# Side-chain substitutions in a minibinder against phosphoglycerate mutase

The target is phosphoglycerate mutase from Aeromicrobium.

Target sequence: MILWVRHGQSTWNVLDRLQGHELSPPLTDLGREQAQHAAETLAGRGVVRLLSSPATRALETAQIIGAHLGLEVEVEPMLLEKGLDESYPDVLTRVQHVLDRRDPDHTVAVSHGDTIGLAVGLLSGRRPEPAANGSVTSVDPSTREISVELPPR

Starting binder: SDEEIVAYIEAALAKNPSDEELEAMADVLGELGDADFEAGDKSSPRIALRERLLDLWLKVMSEQRQRKEQQQ

A model of the two together, with the target as the first chain:
Amino acid sequence: MILWVRHGQSTWNVLDRLQGHELSPPLTDLGREQAQHAAETLAGRGVVRLLSSPATRALETAQIIGAHLGLEVEVEPMLLEKGLDESYPDVLTRVQHVLDRRDPDHTVAVSHGDTIGLAVGLLSGRRPEPAANGSVTSVDPSTREISVELPPR
Amino acid sequence: SDEEIVAYIEAALAKNPSDEELEAMADVLGELGDADFEAGDKSSPRIALRERLLDLWLKVMSEQRQRKEQQQ
């Protein structure tokens, strides 16, 4: 089972700007708080692998989680957000490769709104509500039920 | 029409298709998704069809993954 984390709030989330493949927007102070809350939510769940999109907002989120859990961040470029010129079939192809990686149970994947939505859709058969910044989403492999844990803010 | 293809696959998915039928459905839906992206149609009826197409494609692929997992 993968534990999907949407990166904390970025400076472009505050501006309501589409980020796509853009790598540079960093976390806000709230985004760092959201990442710390996500780390607390993940503690004690047997997480032994931490994957991240290469975008700064995802890496900063993953680094906060990794520091809390004692894990190094492994960069997985296929976790990047849907690009503005990237089709849904292209995103689904790379998401399927992530799901086919044979990672340990309770692997954390820090990613983005559209990418998480498609991954959860593939695992459950239905798209979830859009993931909030700092949320933790999982799909029960036996029931296919979606669980979402939201940050306080 | 693309709408008729989507409706046909929706109905076929409900009838417990074979693994081979699911693969053919996924292939057709992928081709429709690529053609839809290349066309770039922004009209409201096409947007609604695109969302329906995406949801259907996710159901088909999810079923394929589920069957593969049950075979292990």

All structures, and the effects of every sequence change, are computed rather than measured.

## The binder's second and third helices

The first candidate, Asp55Phe/Glu69Ala, is expected to reduce affinity relative to the starting design. Both substitutions remove salt bridges from the binder's third helix: Phe55 lies against target Arg126 and Arg127 instead of pairing with Arg127, and Ala69 loses target Arg144. Acidic side chains probably suit these arginines better, and the starting design remains the current lead.

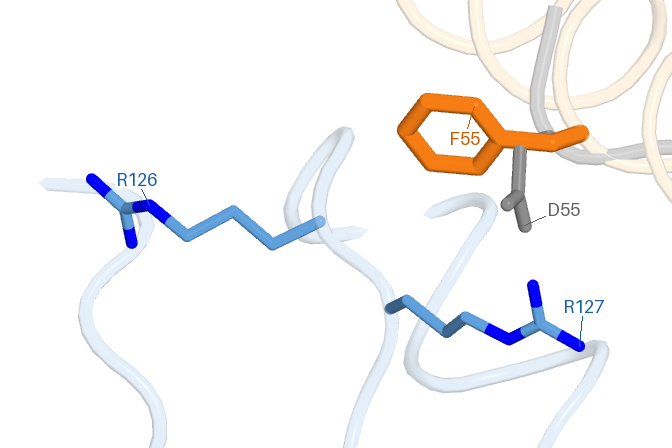
Asp55Phe, with the old side chain in gray, the new one in orange and target Arg126 and Arg127 in blue. These views use one predicted model apiece and draw its polar contacts as dashes; the text follows the consensus of the predictions, so the two can differ.

Asp34Leu/Leu54Tyr gives a predicted loss. On the second helix, Leu34 removes a like charge near target Asp90 but only grazes Pro89, while Tyr54 keeps target Leu118 and Arg127 and loses Tyr88. The salt bridge from binder Glu69 also disappears, and either substitution could be responsible.

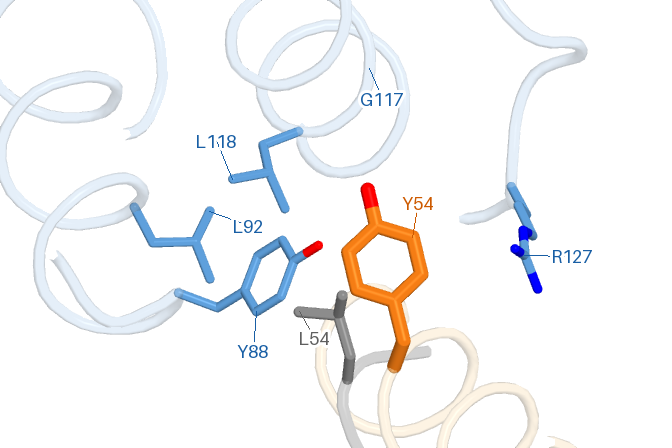
Leu54Tyr beside target Tyr88, Leu118 and Arg127.

Ser62Asn is disfavored by the calculation. Serine hydrogen-bonds to the backbone of target Leu122 and Gly125, where a helix gives way to a loop. Asparagine bonds to Leu122 and Leu123 instead, an arrangement that apparently fits this helix end less well.

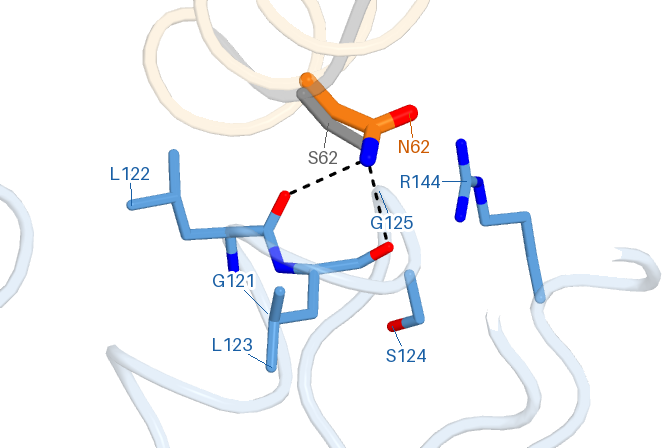
Ser62Asn beside target Leu122, Leu123 and Gly125.

Phe37Ser/Arg65His leaves predicted affinity about unchanged and is not carried forward. Ser37 releases the target loop from Asp85 to Ser87, and His65 trades target Leu99 and a salt bridge with Asp100 for contact with Leu122. The contacts do not explain why these losses are tolerated.

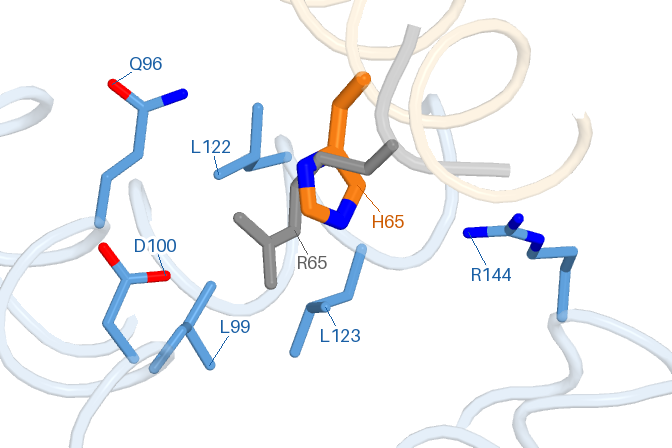
Arg65His near target Leu99, Asp100 and Leu122.

## The target segment from Gly121 to Arg127

Glu51Arg/Leu58Phe produces a large predicted loss, and the binder can no longer be placed reliably. Glu51 pairs with target Arg127 in the current lead, so reversing its charge may cause repulsion. Phenylalanine may also crowd the space that Leu58 occupies among target Leu92, Gly121 and Leu122.

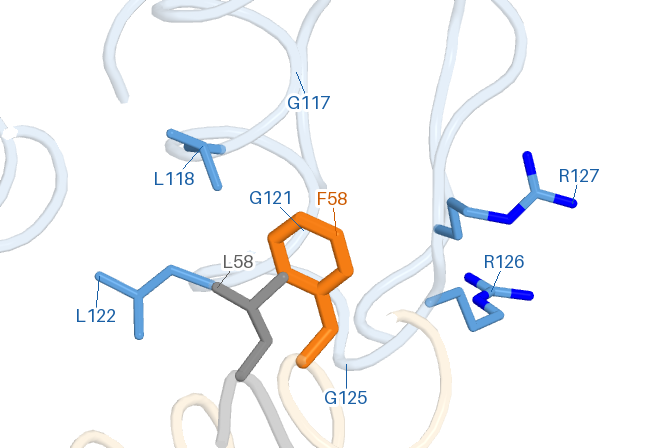
Leu58Phe near target Gly121, Leu122 and Arg127.

The Ser62Met candidate is expected to be a much weaker binder. No dependable complex emerges, so the cause is uncertain, but methionine cannot reproduce the serine hydroxyl's bonds to the target backbone and may offer little in return.

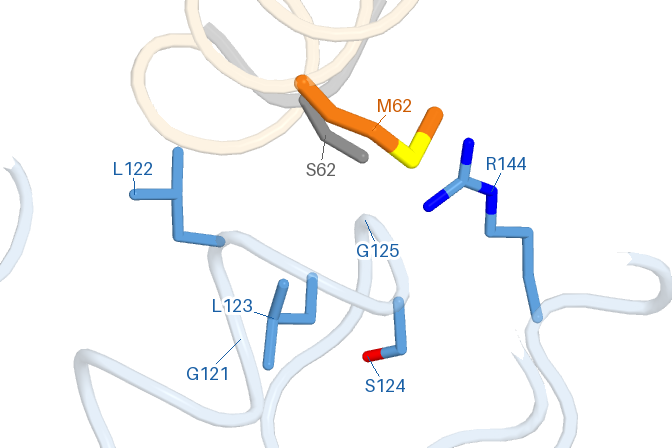
Ser62Met beside target Leu122 and Gly125.

Phe37Glu/Ser62Met is strongly disfavored, again without a well-defined binding mode. Replacing the ring beside target Asp85 and Glu86 with an acid does not rescue Ser62Met, which already causes a large loss on its own.

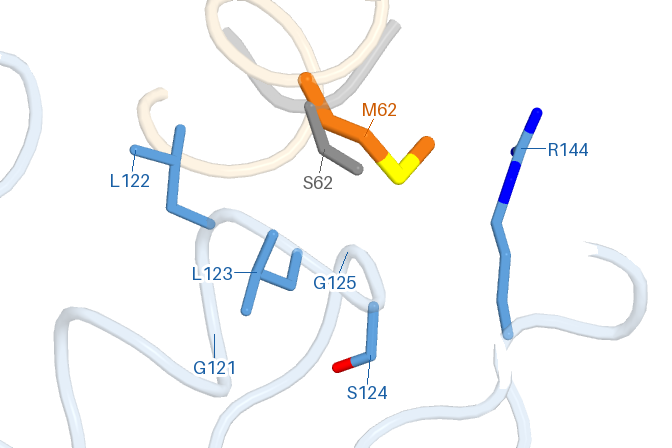
Ser62Met in the double substitution, with target Gly121 to Gly125 and Arg144.

Leu58Ile/Ser62Phe is expected to enhance affinity and becomes the current lead. Ile58 retains target Gly121 and Arg127, though not Leu92 or Leu122 in this model. Phe62 gives up serine's hydrogen bonds and spreads across target Leu123, Ser124, Gly125 and Arg144. A flat ring may repay the lost bonds where flexible methionine does not, although its effect cannot be separated from that of Ile58.

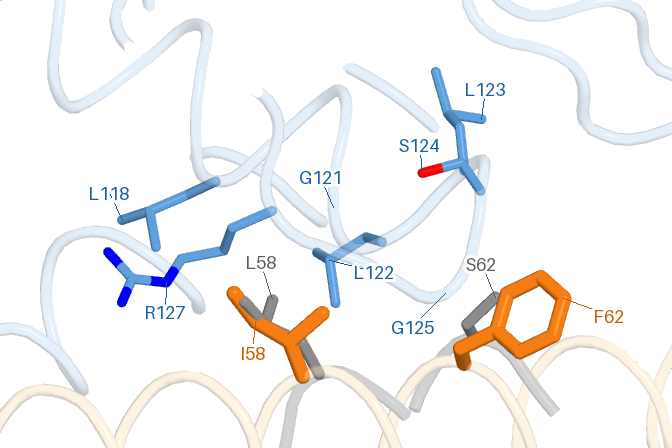
Leu58Ile/Ser62Phe against target Gly121 to Gly125 and Arg127.

## Around target Tyr88, Pro89 and Leu92

Arg50Lys brings a predicted loss against the new lead. Neither side chain touches the target consistently. Binder Phe37 loses its contact with target Asp85, but this hardly explains the result.

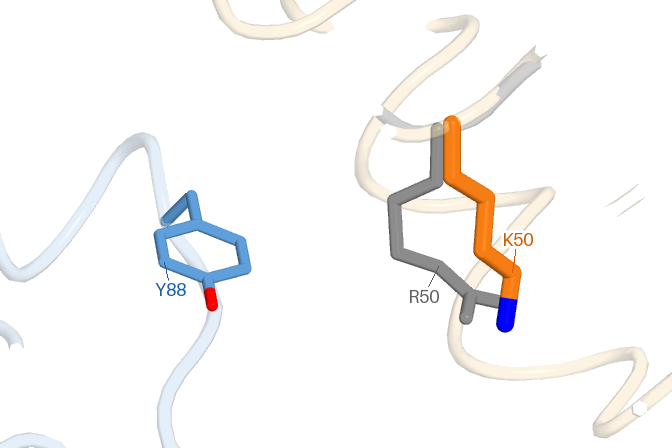
Arg50Lys with target Tyr88.

The calculation disfavors Phe37Ser/Lys59Asn. Phe37 covers target Leu84 through Ser87, whereas serine reaches only Ser87; position 59 brushes target Gly125 both before and after. Reduced loop coverage is a possible cause, though Phe37Ser was tolerated alongside Arg65His.

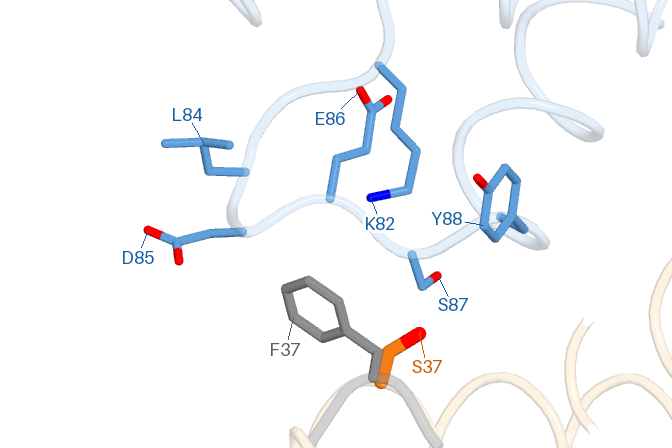
Phe37Ser beside the target loop from Leu84 to Ser87.

Met61Pro/Glu69Lys is expected to reduce affinity sharply and yields no reliable complex. Proline probably distorts the third helix while removing methionine's contacts with target Leu92, Gln96 and Leu122. Lysine, meanwhile, puts a positive charge where Glu69 pairs with target Arg144.

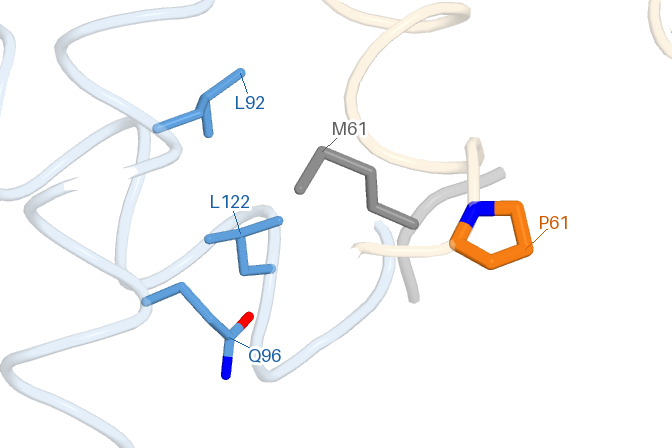
Met61Pro near target Leu92, Gln96 and Leu122.

For Gly30Ser/Leu54Arg, the predicted loss is large and the binder's placement uncertain. Gly30 only skims target Pro89, while Leu54 sits among target Tyr88, Leu118 and Arg127. Arginine there would bring charge into a partly hydrophobic site beside another arginine, a plausible penalty, though Ser30 may contribute.

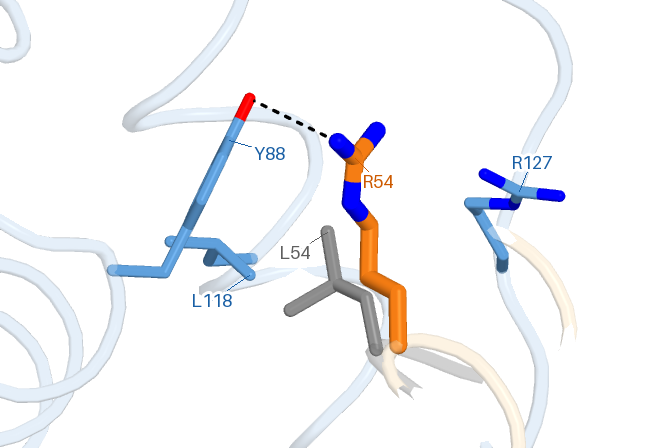
Leu54Arg among target Tyr88, Leu118 and Arg127.

Asp34Lys/Lys59Leu gives a predicted gain, and both substitutions join the current lead. Lys34 loses aspartate's hydrogen bond to target Ser87 but stays against Pro89 and forms a salt bridge with Asp90. Leu59 rests on target Gly125, which lysine scarcely reached. Better charge pairing, closer packing or both may account for the gain.

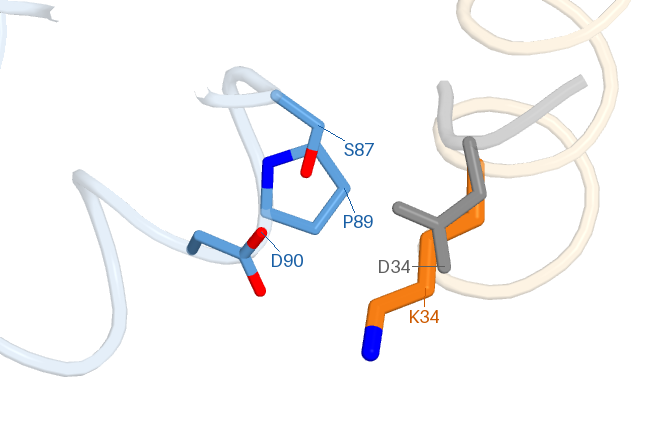
Asp34Lys beside target Ser87, Pro89 and Asp90.

With Leu54Met, the design is expected to be a weaker binder. Methionine keeps target Tyr88 and Arg127 but loses Leu118, and binder Lys34 and Ile58 slip away from target Pro89 and Leu122, respectively. Leucine's branched shape thus seems to matter as well as its hydrophobicity.

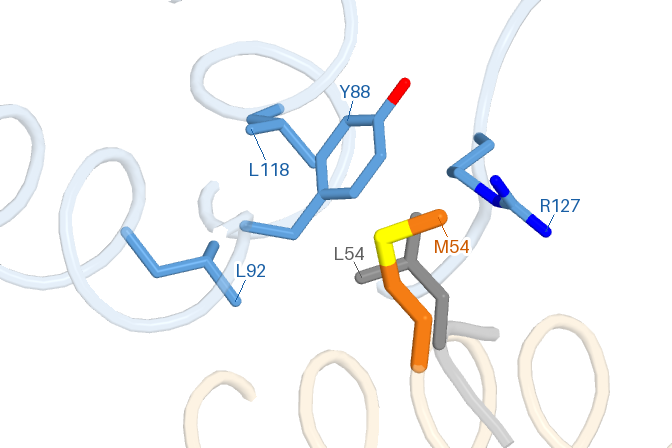
Leu54Met among target Tyr88, Leu118 and Arg127.

Trp57His is expected to enhance affinity greatly and is carried into the current lead. Both rings touch target Pro89 and Leu92, and the added contact lies elsewhere, between binder Arg65 and target Gln96. The smaller, more polar ring may let the helix settle better, but the contacts do not explain so large an effect.

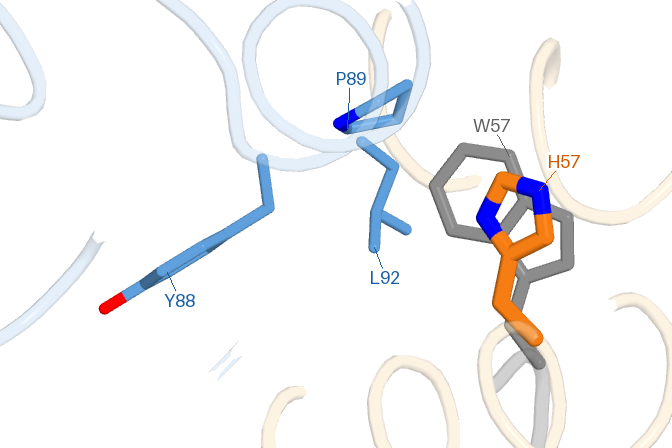
Trp57His against target Tyr88, Pro89 and Leu92.

## The binder's rings at positions 37, 57 and 62

Phe37Glu/Phe62Met is disfavored relative to this lead. Glu37 leaves target Asp85 and Glu86 to pair with Lys82 and hydrogen-bond to the Tyr88 backbone. Met62 touches target Leu122 and Gly125 but abandons Leu123, Ser124 and Arg144, and binder Glu69 loses its salt bridge. The new polar contacts apparently do not compensate.

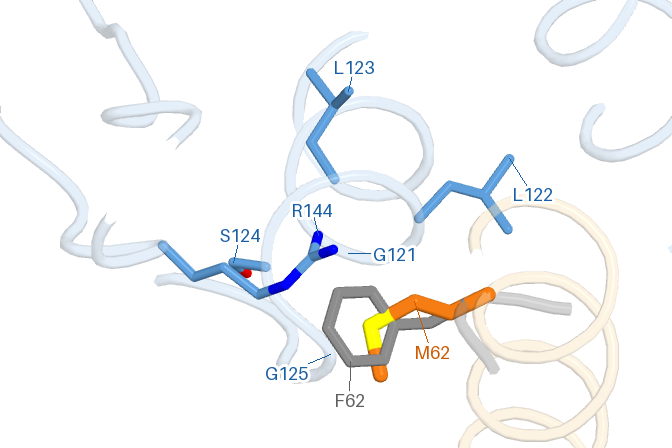
Phe62Met beside target Leu122 to Gly125 and Arg144.

A large predicted loss follows His57Met/Phe62Thr. Met57 retains target Pro89 and Leu92, although binder Ile58 loses Leu92. Thr62 restores a hydrogen bond to the backbone of target Leu122 but keeps only Gly125 among the phenyl ring's partners. Removal of either ring could underlie the result.

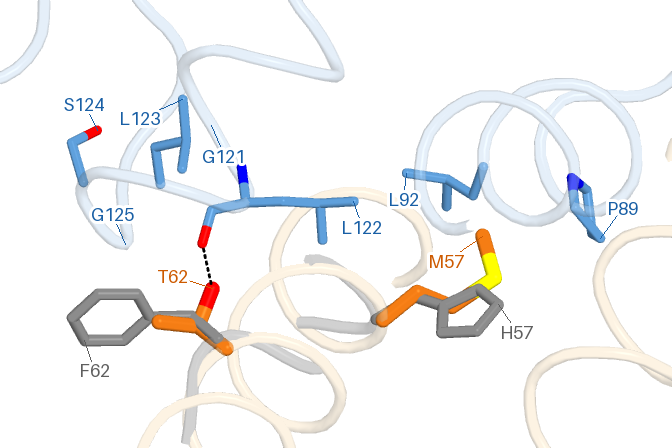
His57Met/Phe62Thr with target Pro89, Leu92, Leu122 and Gly125.

Phe62Asp is expected to reduce affinity. Aspartate forms a salt bridge with target Arg144, but binder Glu69 loses its own, and contact with target Leu123 and Ser124 disappears. This isolated substitution suggests that aromatic coverage is worth more here than another acid competing for the same arginine.

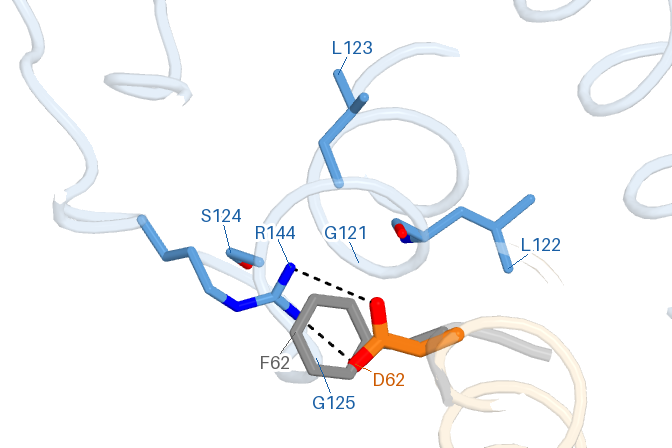
Phe62Asp near target Gly125 and Arg144.

The Phe37Tyr/His57Leu candidate is expected to be a weaker binder. Tyr37 preserves the loop contacts and adds hydrogen bonds to the backbone of target Leu84 and Asp85. Leu57 still meets target Pro89 and Leu92, but binder Ile58 and Met61 lose target Leu122 and Gln96, respectively. Histidine may seat the third helix better, although a cost from tyrosine cannot be excluded.

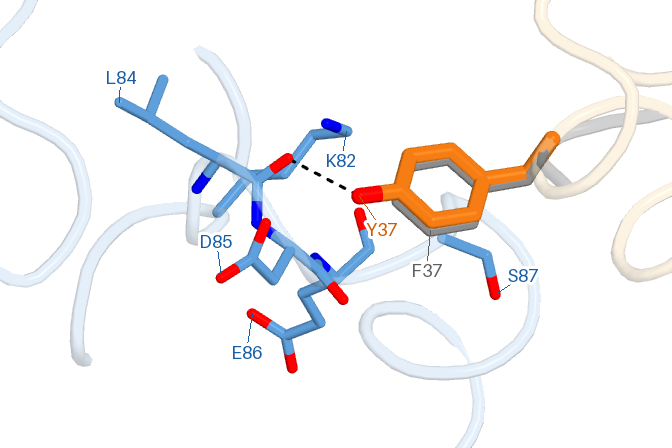
Phe37Tyr beside target Leu84, Asp85, Glu86 and Ser87.

## The interface as a whole

The best design overall carries Asp34Lys/Trp57His/Leu58Ile/Lys59Leu/Ser62Phe. Its interface is modelled with confidence, and it is expected to be a much stronger binder than the starting design.

Final binder: SDEEIVAYIEAALAKNPSDEELEAMADVLGELGKADFEAGDKSSPRIALRERLLDLHILVMFEQRQRKEQQQ

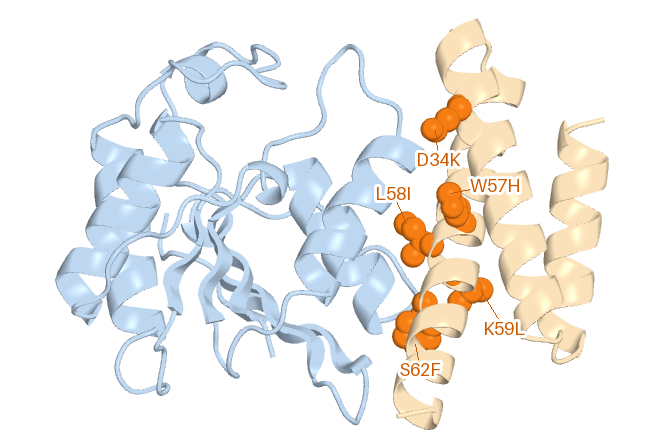
The final complex, with the target in pale blue, the binder in pale orange and the substituted side chains as orange spheres.

The predictions favor a binder whose third helix lays Leu54, Ile58 and Met61 across the hydrophobic surface formed by target Tyr88, Leu92, Leu118 and Leu122. Single substitutions most directly support leucine at binder position 54, histidine over tryptophan at 57, and phenylalanine over aspartate at 62, where the ring covers target Leu123 to Gly125 and reaches Arg144. Binder Phe37 lies along the acidic target loop, though the evidence that it is needed is mixed.

Around this core, the favored design matches the target's charges: binder Glu51 and Asp55 face Arg127, Glu69 faces Arg144, Lys34 faces Asp90, and Arg65 faces Asp100. These positions were changed only in double substitutions, so their individual worth is uncertain. The predictions argue against removing or reversing the acids that face target arginines, placing proline in the third helix, adding charge or aromatic bulk at position 54, and replacing the ring at 62 with a flexible or small polar side chain.